Biochemist: The target is an HdeA/HdeB family protein from Rhodobacterales: MRVLAMIAVIGMTASGSVAQDVDKCALTETWFNAAVQARLDGDTIGTVRRALRKDMDRTAAEQLAEFVFALPEEALTPEVAKAARTQCEAL

The starting nanobody is: QLQLVESGGGLVQAGGSLRLSCTASGSNGPMGWFRQGPGKEREFVAYINSLGGWTYYADSVKGRFTISRDNAKNTLYLQMNSLKSEDTAVYYCAASYYNYGEFDVWGKGTRVTVSS

Predicted structure:
Amino acid sequence: MRVLAMIAVIGMTASGSVAQDVDKCALTETWFNAAVQARLDGDTIGTVRRALRKDMDRTAAEQLAEFVFALPEEALTPEVAKAARTQCEAL
Amino acid sequence: QLQLVESGGGLVQAGGSLRLSCTASGSNGPMGWFRQGPGKEREFVAYINSLGGWTYYADSVKGRFTISRDNAKNTLYLQMNSLKSEDTAVYYCAASYYNYGEFDVWGKGTRVTVSS
Repeated sequence: MRVLAMIAVIGMTASGSVAQDVDKCALTETWFNAAVQARLDGDTIGTVRRALRKDMDRTAAEQLAEFVFALPEEALTPEVAKAARTQCEAL
Repeated sequence: QLQLVESGGGLVQAGGSLRLSCTASGSNGPMGWFRQGPGKEREFVAYINSLGGWTYYADSVKGRFTISRDNAKNTLYLQMNSLKSEDTAVYYCAASYYNYGEFDVWGKGTRVTVSS
């Protein structure tokens, strides 16, 4: 499943041996990019929700998947994930 | 049947502000604002998820428009600041209610005219 593979790759890169704090907002951008790509690839919202639940609670996975899957088709670009990261950093 | 009713449109001078409201007849999912200018195709303006935590804007309105919702009142808002003549359009409230991936319930629209 392409979303699961992207999430697993992200998790592997975040596990690097360098002592660095994982930026939650950078992770948010990565998760949104994965969900956008999954939608462009024709994955279902249910498949994406299940994949996201490996890294976040049920409500967060549902809201992220809902957000991406209800977007207008012309908005399915990397700008969505950038916007999500910016909103995360403003909290 | 979910019903959406927009209000708050009117005539405003360039540089001015206007706040649109959209009242829904019941609870609903993700919502957005769209607009159609004279002789133009309908275009996306702003989008908000069902709980209000995530938003997305068309490039033409970023930094000037703010979408928000009050789910206790089933009401969607669009705060429009620094209005320009190109913002002149009929503004439509829409919801993704029956199916994700499409906006399937629409309001009748409210007219906004920005004069110079």

Structural biologist: All structures and binding outcomes here come from calculations on predicted complexes, not from measurements.

Biochemist: Numbering sequentially along each chain, what do the nanobody swaps Y47→L, S50→A and G52→D do?

Structural biologist: Predicted binding is greatly improved, making this candidate the incumbent. The start has no reliable placement, but now L47 rests against target F67, A70 and L71. D52 hydrogen-bonds through its backbone to target Q63, which A50 grazes. Leucine plausibly fits that hydrophobic patch better than bulky tyrosine, though no swap is isolated.

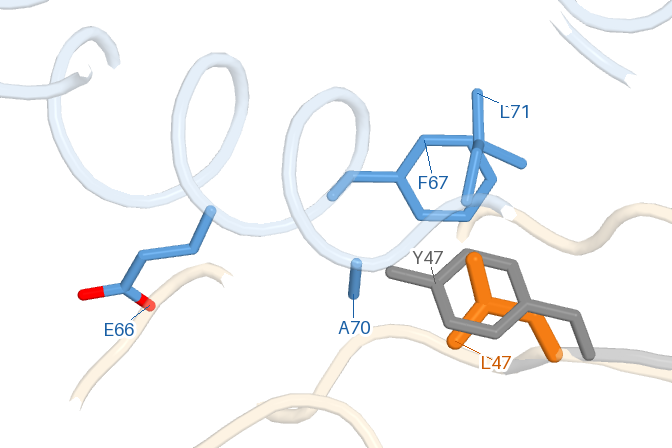
Y47→L beside target F67, A70 and L71, with the old side chain gray, the new one orange and target residues blue. Dashes in these pictures mark polar contacts in a single prediction; the text goes by what most predictions agree on, which may be fewer bonds.

Biochemist: What about L47→Y with D52→L?

Structural biologist: The calculation strongly disfavors the pair. No convincing complex forms once leucine leaves target F67, A70 and L71 and aspartate leaves target Q63. Either change could be responsible.

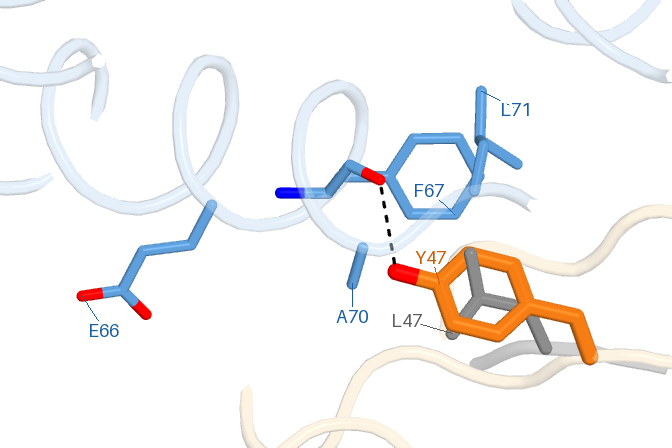
L47→Y near target F67, A70 and L71.

Biochemist: And P30→F with A50→F?

Structural biologist: That candidate is predicted to bind far worse, with no dependable pose. In the incumbent, P30 lies against target E66 and A70, and A50 skims target Q63. There may be too little room for aromatic rings.

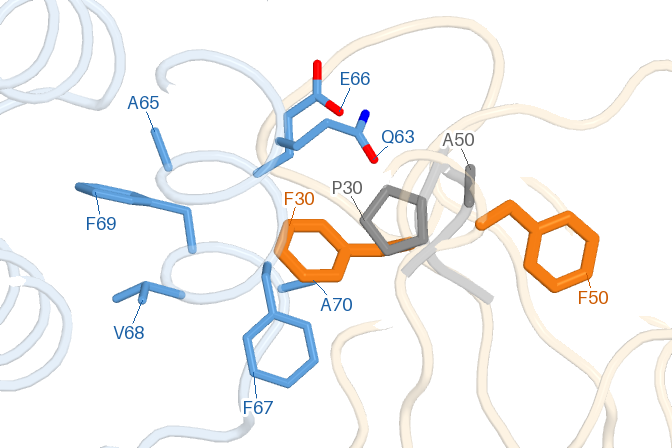
P30→F and A50→F overlaid on the incumbent's pose, near target Q63, E66 and A70.

Biochemist: How does L47→Y fare with N49→T?

Structural biologist: Predicted binding is sharply reduced, and the placement becomes uncertain. The incumbent's N49 hydrogen-bonds to the backbone of target Q63 and touches target F67. Branched threonine might fit awkwardly, but tyrosine replacing L47 could equally explain it.

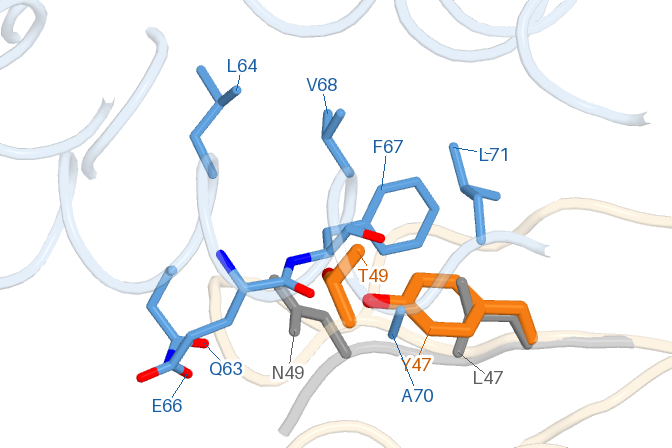
L47→Y and N49→T overlaid on the incumbent's pose, near target Q63, F67 and L71.

Biochemist: What happens with A50→G, L51→I and D52→L?

Structural biologist: Predicted binding is essentially unchanged, so the incumbent stays. G50 still grazes target Q63, I51 keeps the packing and backbone hydrogen bond to it, and L52 keeps the packing alone. This loop seems fairly tolerant, which points toward tyrosine as the problem in the earlier pairing of L47→Y with D52→L.

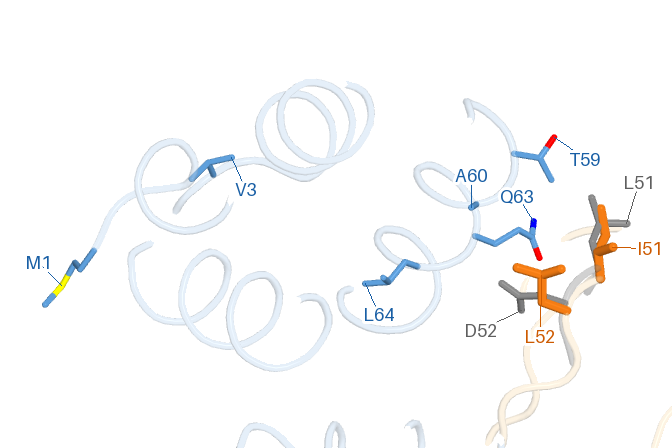
L51→I and D52→L near target T59, A60 and Q63.

Biochemist: Suppose L47→Y comes with L51→S.

Structural biologist: It is predicted to bind worse, and in a different pose. Y47 meets target L27, T30 and W31 and hydrogen-bonds to target D55, while residue 51 trades target Q63 for K54. Losing both leucines apparently makes the original site less suitable.

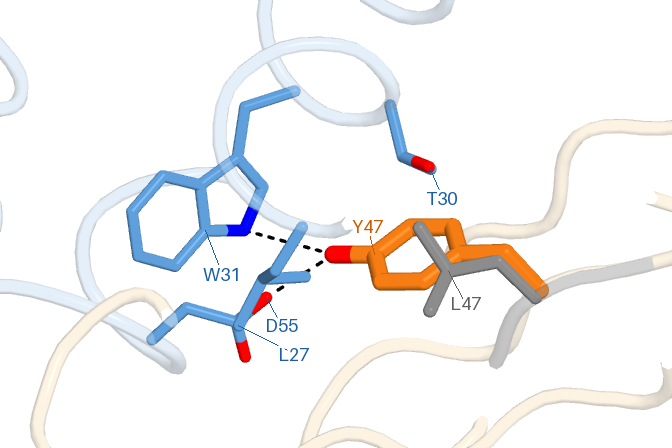
L47→Y near target L27, T30, W31 and D55, with the old binder overlaid on the new pose.

Biochemist: What do Y100→W and G101→A do?

Structural biologist: They are predicted to destabilize the complex severely, leaving no trustworthy arrangement. Beforehand, Y100 leans on target E66 and G101 brushes target F69 and A70. Added bulk or lost glycine flexibility might disrupt this loop.

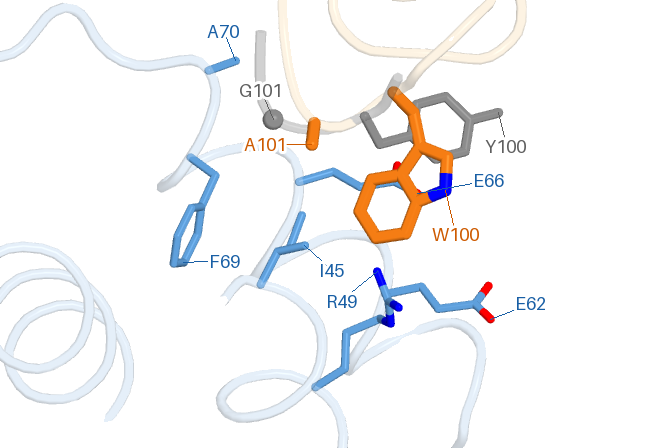
Y100→W and G101→A overlaid on the incumbent's pose, near target E66, F69 and A70.

Biochemist: And N49→Y with T55→H?

Structural biologist: The pair is heavily disfavored by the calculation, which finds no clear docking. N49 hydrogen-bonds to the backbone of target Q63, and T55 bonds to target Q87 through both side chain and backbone. Larger rings may be unable to reproduce that polar geometry.

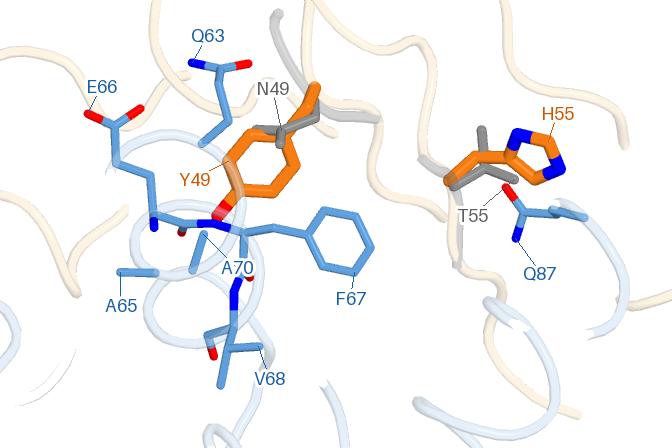
N49→Y and T55→H overlaid on the incumbent's pose, near target Q63, F67 and Q87.

Biochemist: How about W54→V and Y56→V?

Structural biologist: Predicted binding is greatly reduced, without a credible pose. W54 spans target T28, F32, F67, A84, Q87 and C88, while Y56 covers target L71, A75, E79, V80 and A83. Valines are probably too small for this broad, largely hydrophobic surface.

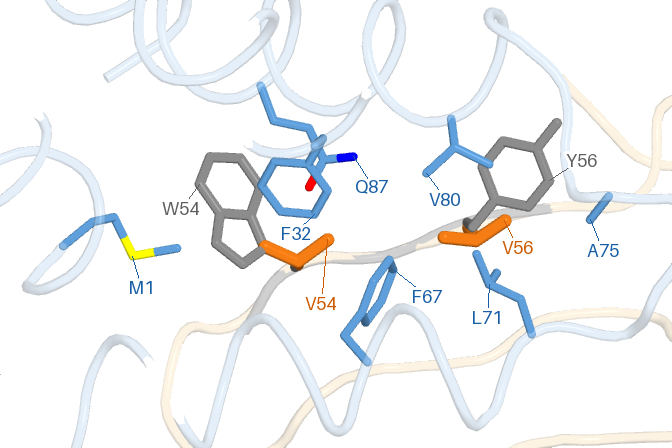
W54→V and Y56→V overlaid on the incumbent's pose, near target F32, F67, L71 and V80.

Biochemist: What of T55→L with Y56→W?

Structural biologist: Predicted binding is about level, and neither swap is kept. W56 covers the same target residues as tyrosine. L55 loses the side-chain hydrogen bond to target Q87 but retains the backbone one, and L51 loses its bond to target Q63. The threonine hydroxyl looks dispensable here.

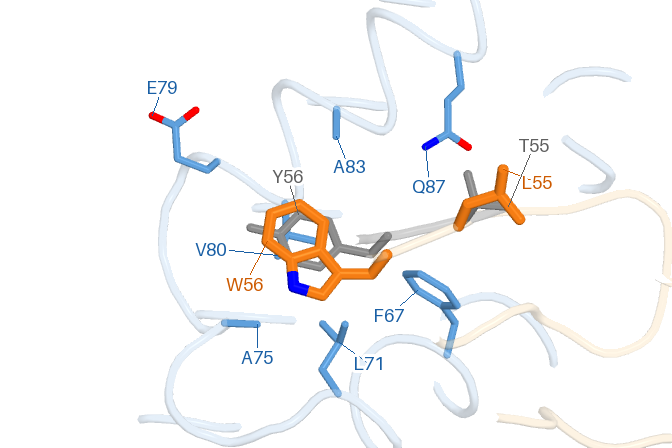
T55→L and Y56→W near target L71, V80 and Q87.

Biochemist: What follows from L47→R, L51→F and G53→I?

Structural biologist: The candidate is predicted to bind much worse and cannot be placed reliably. Arginine would bring charge to L47's hydrophobic patch, while the other swaps add bulk beside target Q63 and Q87. Any of these could contribute.

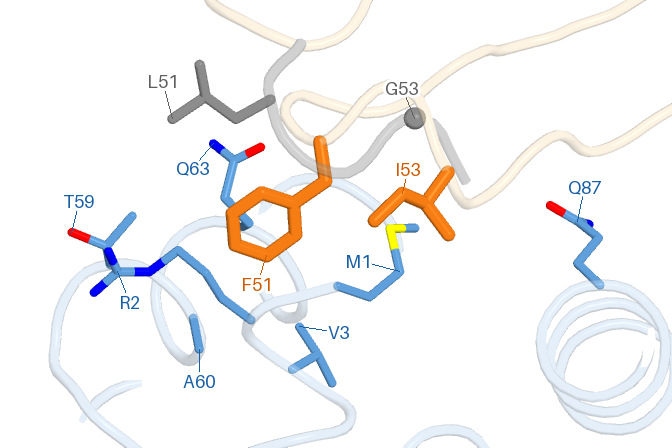
L51→F and G53→I overlaid on the incumbent's pose, near target A60, Q63 and Q87.

Biochemist: And N28→G, L47→F and Y56→P?

Structural biologist: The calculation strongly disfavors them, and no settled pose emerges. N28 has no consistent target contact, so I suspect the other two. Phenylalanine may crowd L47's place at target F67, A70 and L71, while proline removes Y56's ring and constrains the backbone.

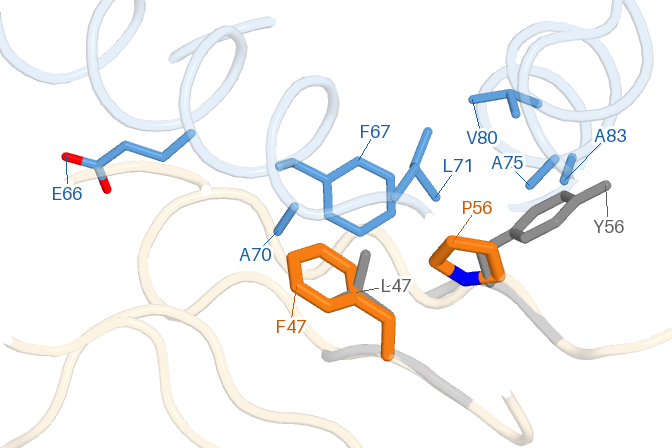
L47→F and Y56→P overlaid on the incumbent's pose, near target F67, L71 and V80.

Biochemist: What about P30→T with Y100→S?

Structural biologist: This candidate is predicted to bind better and becomes the incumbent. T30 keeps proline's contacts with target E66 and A70 and adds a backbone hydrogen bond to E66, plausibly using the amide hydrogen that proline lacks. S100 only skims target I45 and E66, but binder S96 gains a hydrogen bond to E66 and binder N99 meets target E62. Removing tyrosine may let the loop settle, though the swaps cannot be separated.

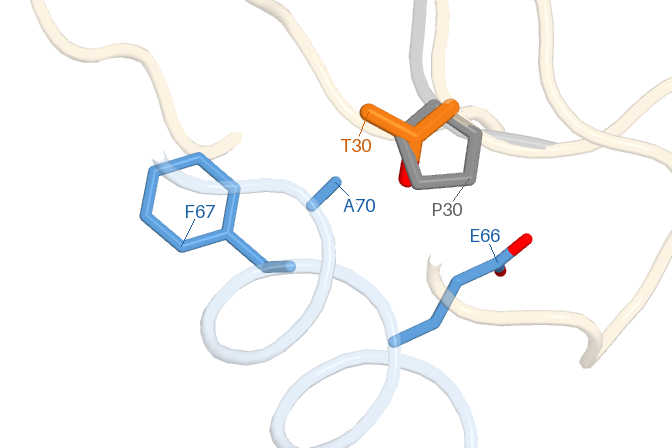
P30→T near target E66, F67 and A70.

Biochemist: From there, what do L47→Y, L51→S and D52→A do?

Structural biologist: They are predicted to destabilize the complex substantially. Y47 touches target F67 and L71 but misses A70. S51 hydrogen-bonds to target Q63 through its side chain instead of its backbone, and A52 has no lasting contact. Binder W54 shifts from target T28 toward Q63 and L64, N49 loses its hydrogen bond, and T30 stops packing against target E66, suggesting a disturbance across the interface.

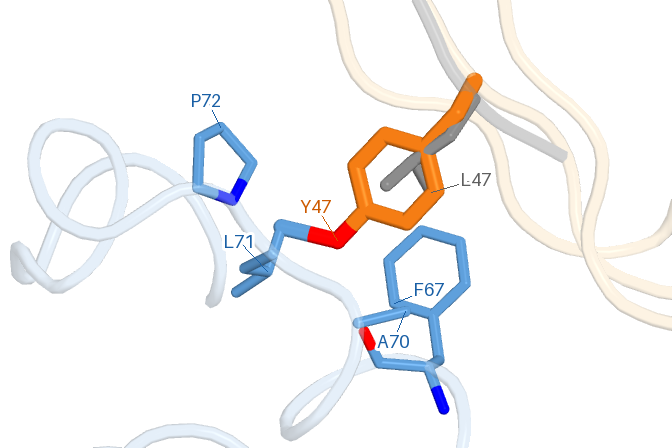
L47→Y near target F67, A70, L71 and P72.

Biochemist: How do N49→S and S96→T fare?

Structural biologist: Predicted binding is improved, and both join the incumbent. S49 still touches target F67 but gives up asparagine's contacts with target Q63. T96 keeps the hydrogen bond to target E66, while T30 loses its packing there. These contacts do not explain the gain.

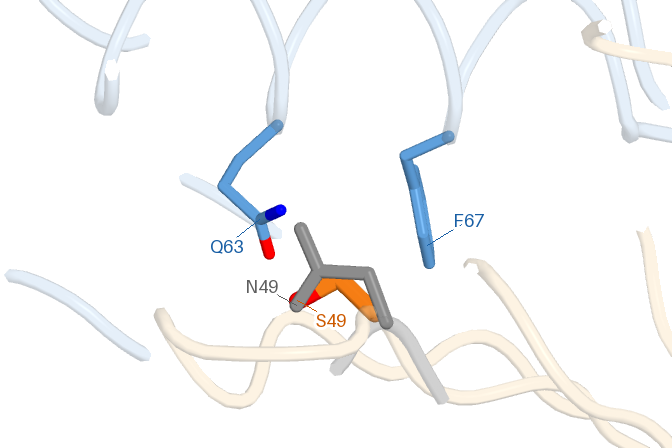
N49→S near target Q63 and F67.

Biochemist: And Y56→F with F103→W?

Structural biologist: Predicted binding hardly changes, so the incumbent stands. F56 covers the same surface, suggesting that the ring matters more than the hydroxyl. W103 stays against target A70 and adds a hydrogen bond to its backbone, but binder G101 loses its own bond there, perhaps an even trade.

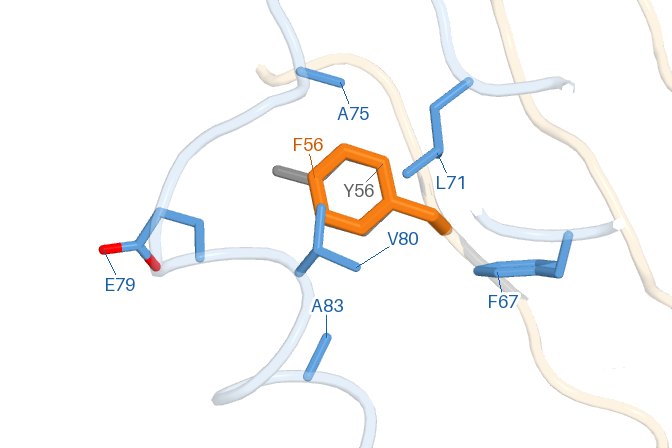
Y56→F near target F67, L71, V80 and A83.

Biochemist: What happens with T30→K and S100→I?

Structural biologist: The candidate is predicted to bind far worse, with no reliable pose. Lysine might seem suited to acidic target E66, but T30 bonds to it through the backbone and sits against target A70. A long side chain there, or isoleucine beside target I45 and E66, may not fit.

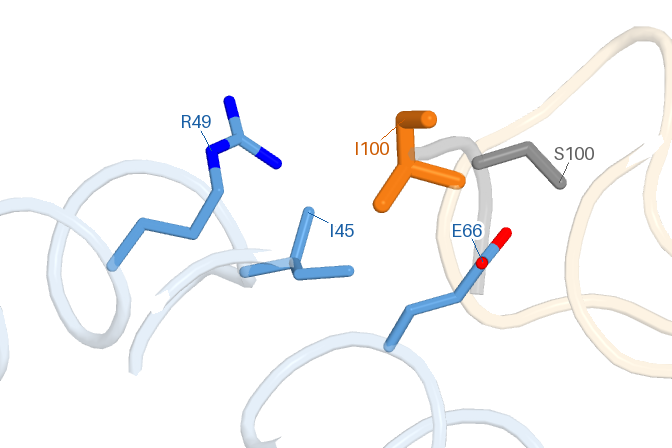
S100→I overlaid on the incumbent's pose, near target I45, R49 and E66.

Biochemist: Which design comes out best overall?

Structural biologist: The one carrying P30→T, Y47→L, N49→S, S50→A, G52→D, S96→T and Y100→S. Its interface is confidently modelled, and it is predicted to bind far better than the start: QLQLVESGGGLVQAGGSLRLSCTASGSNGTMGWFRQGPGKEREFVALISALDGWTYYADSVKGRFTISRDNAKNTLYLQMNSLKSEDTAVYYCAATYYNSGEFDVWGKGTRVTVSS

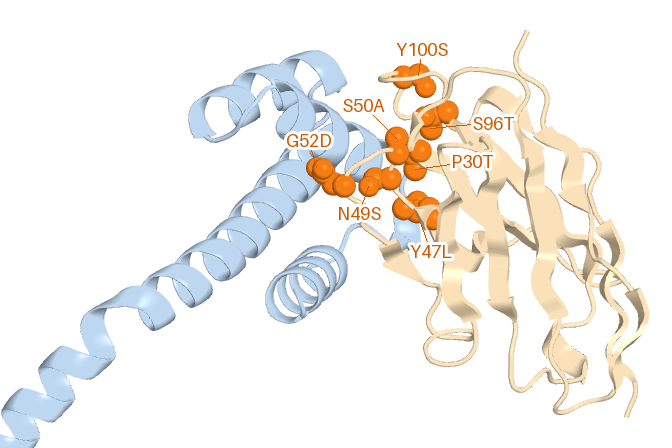
The final complex, with the target pale blue, the binder pale orange and side chains that differ from the start as orange spheres.

Biochemist: So what does this target want from a binder?

Structural biologist: The predictions favor hydrophobic cover around target F67 and L71: leucine at binder position 47, tryptophan at 54 and an aromatic at 56, where tyrosine, phenylalanine and tryptophan all appear acceptable. Around that core, they favor backbone hydrogen bonds from binder 50–52 to target Q63, 55 to Q87, 30 and 99 to E66, and 101 to A70. Small polar side chains suit binder positions 30, 49, 96 and 100, with T96 also bonding to target E66.

They disfavor candidates with an aromatic or arginine at 47, valines at 54 and 56, proline at 56, or added bulk at 30, 49, 50, 53 or 101. Because the swaps come in groups, each single-position preference remains an inference.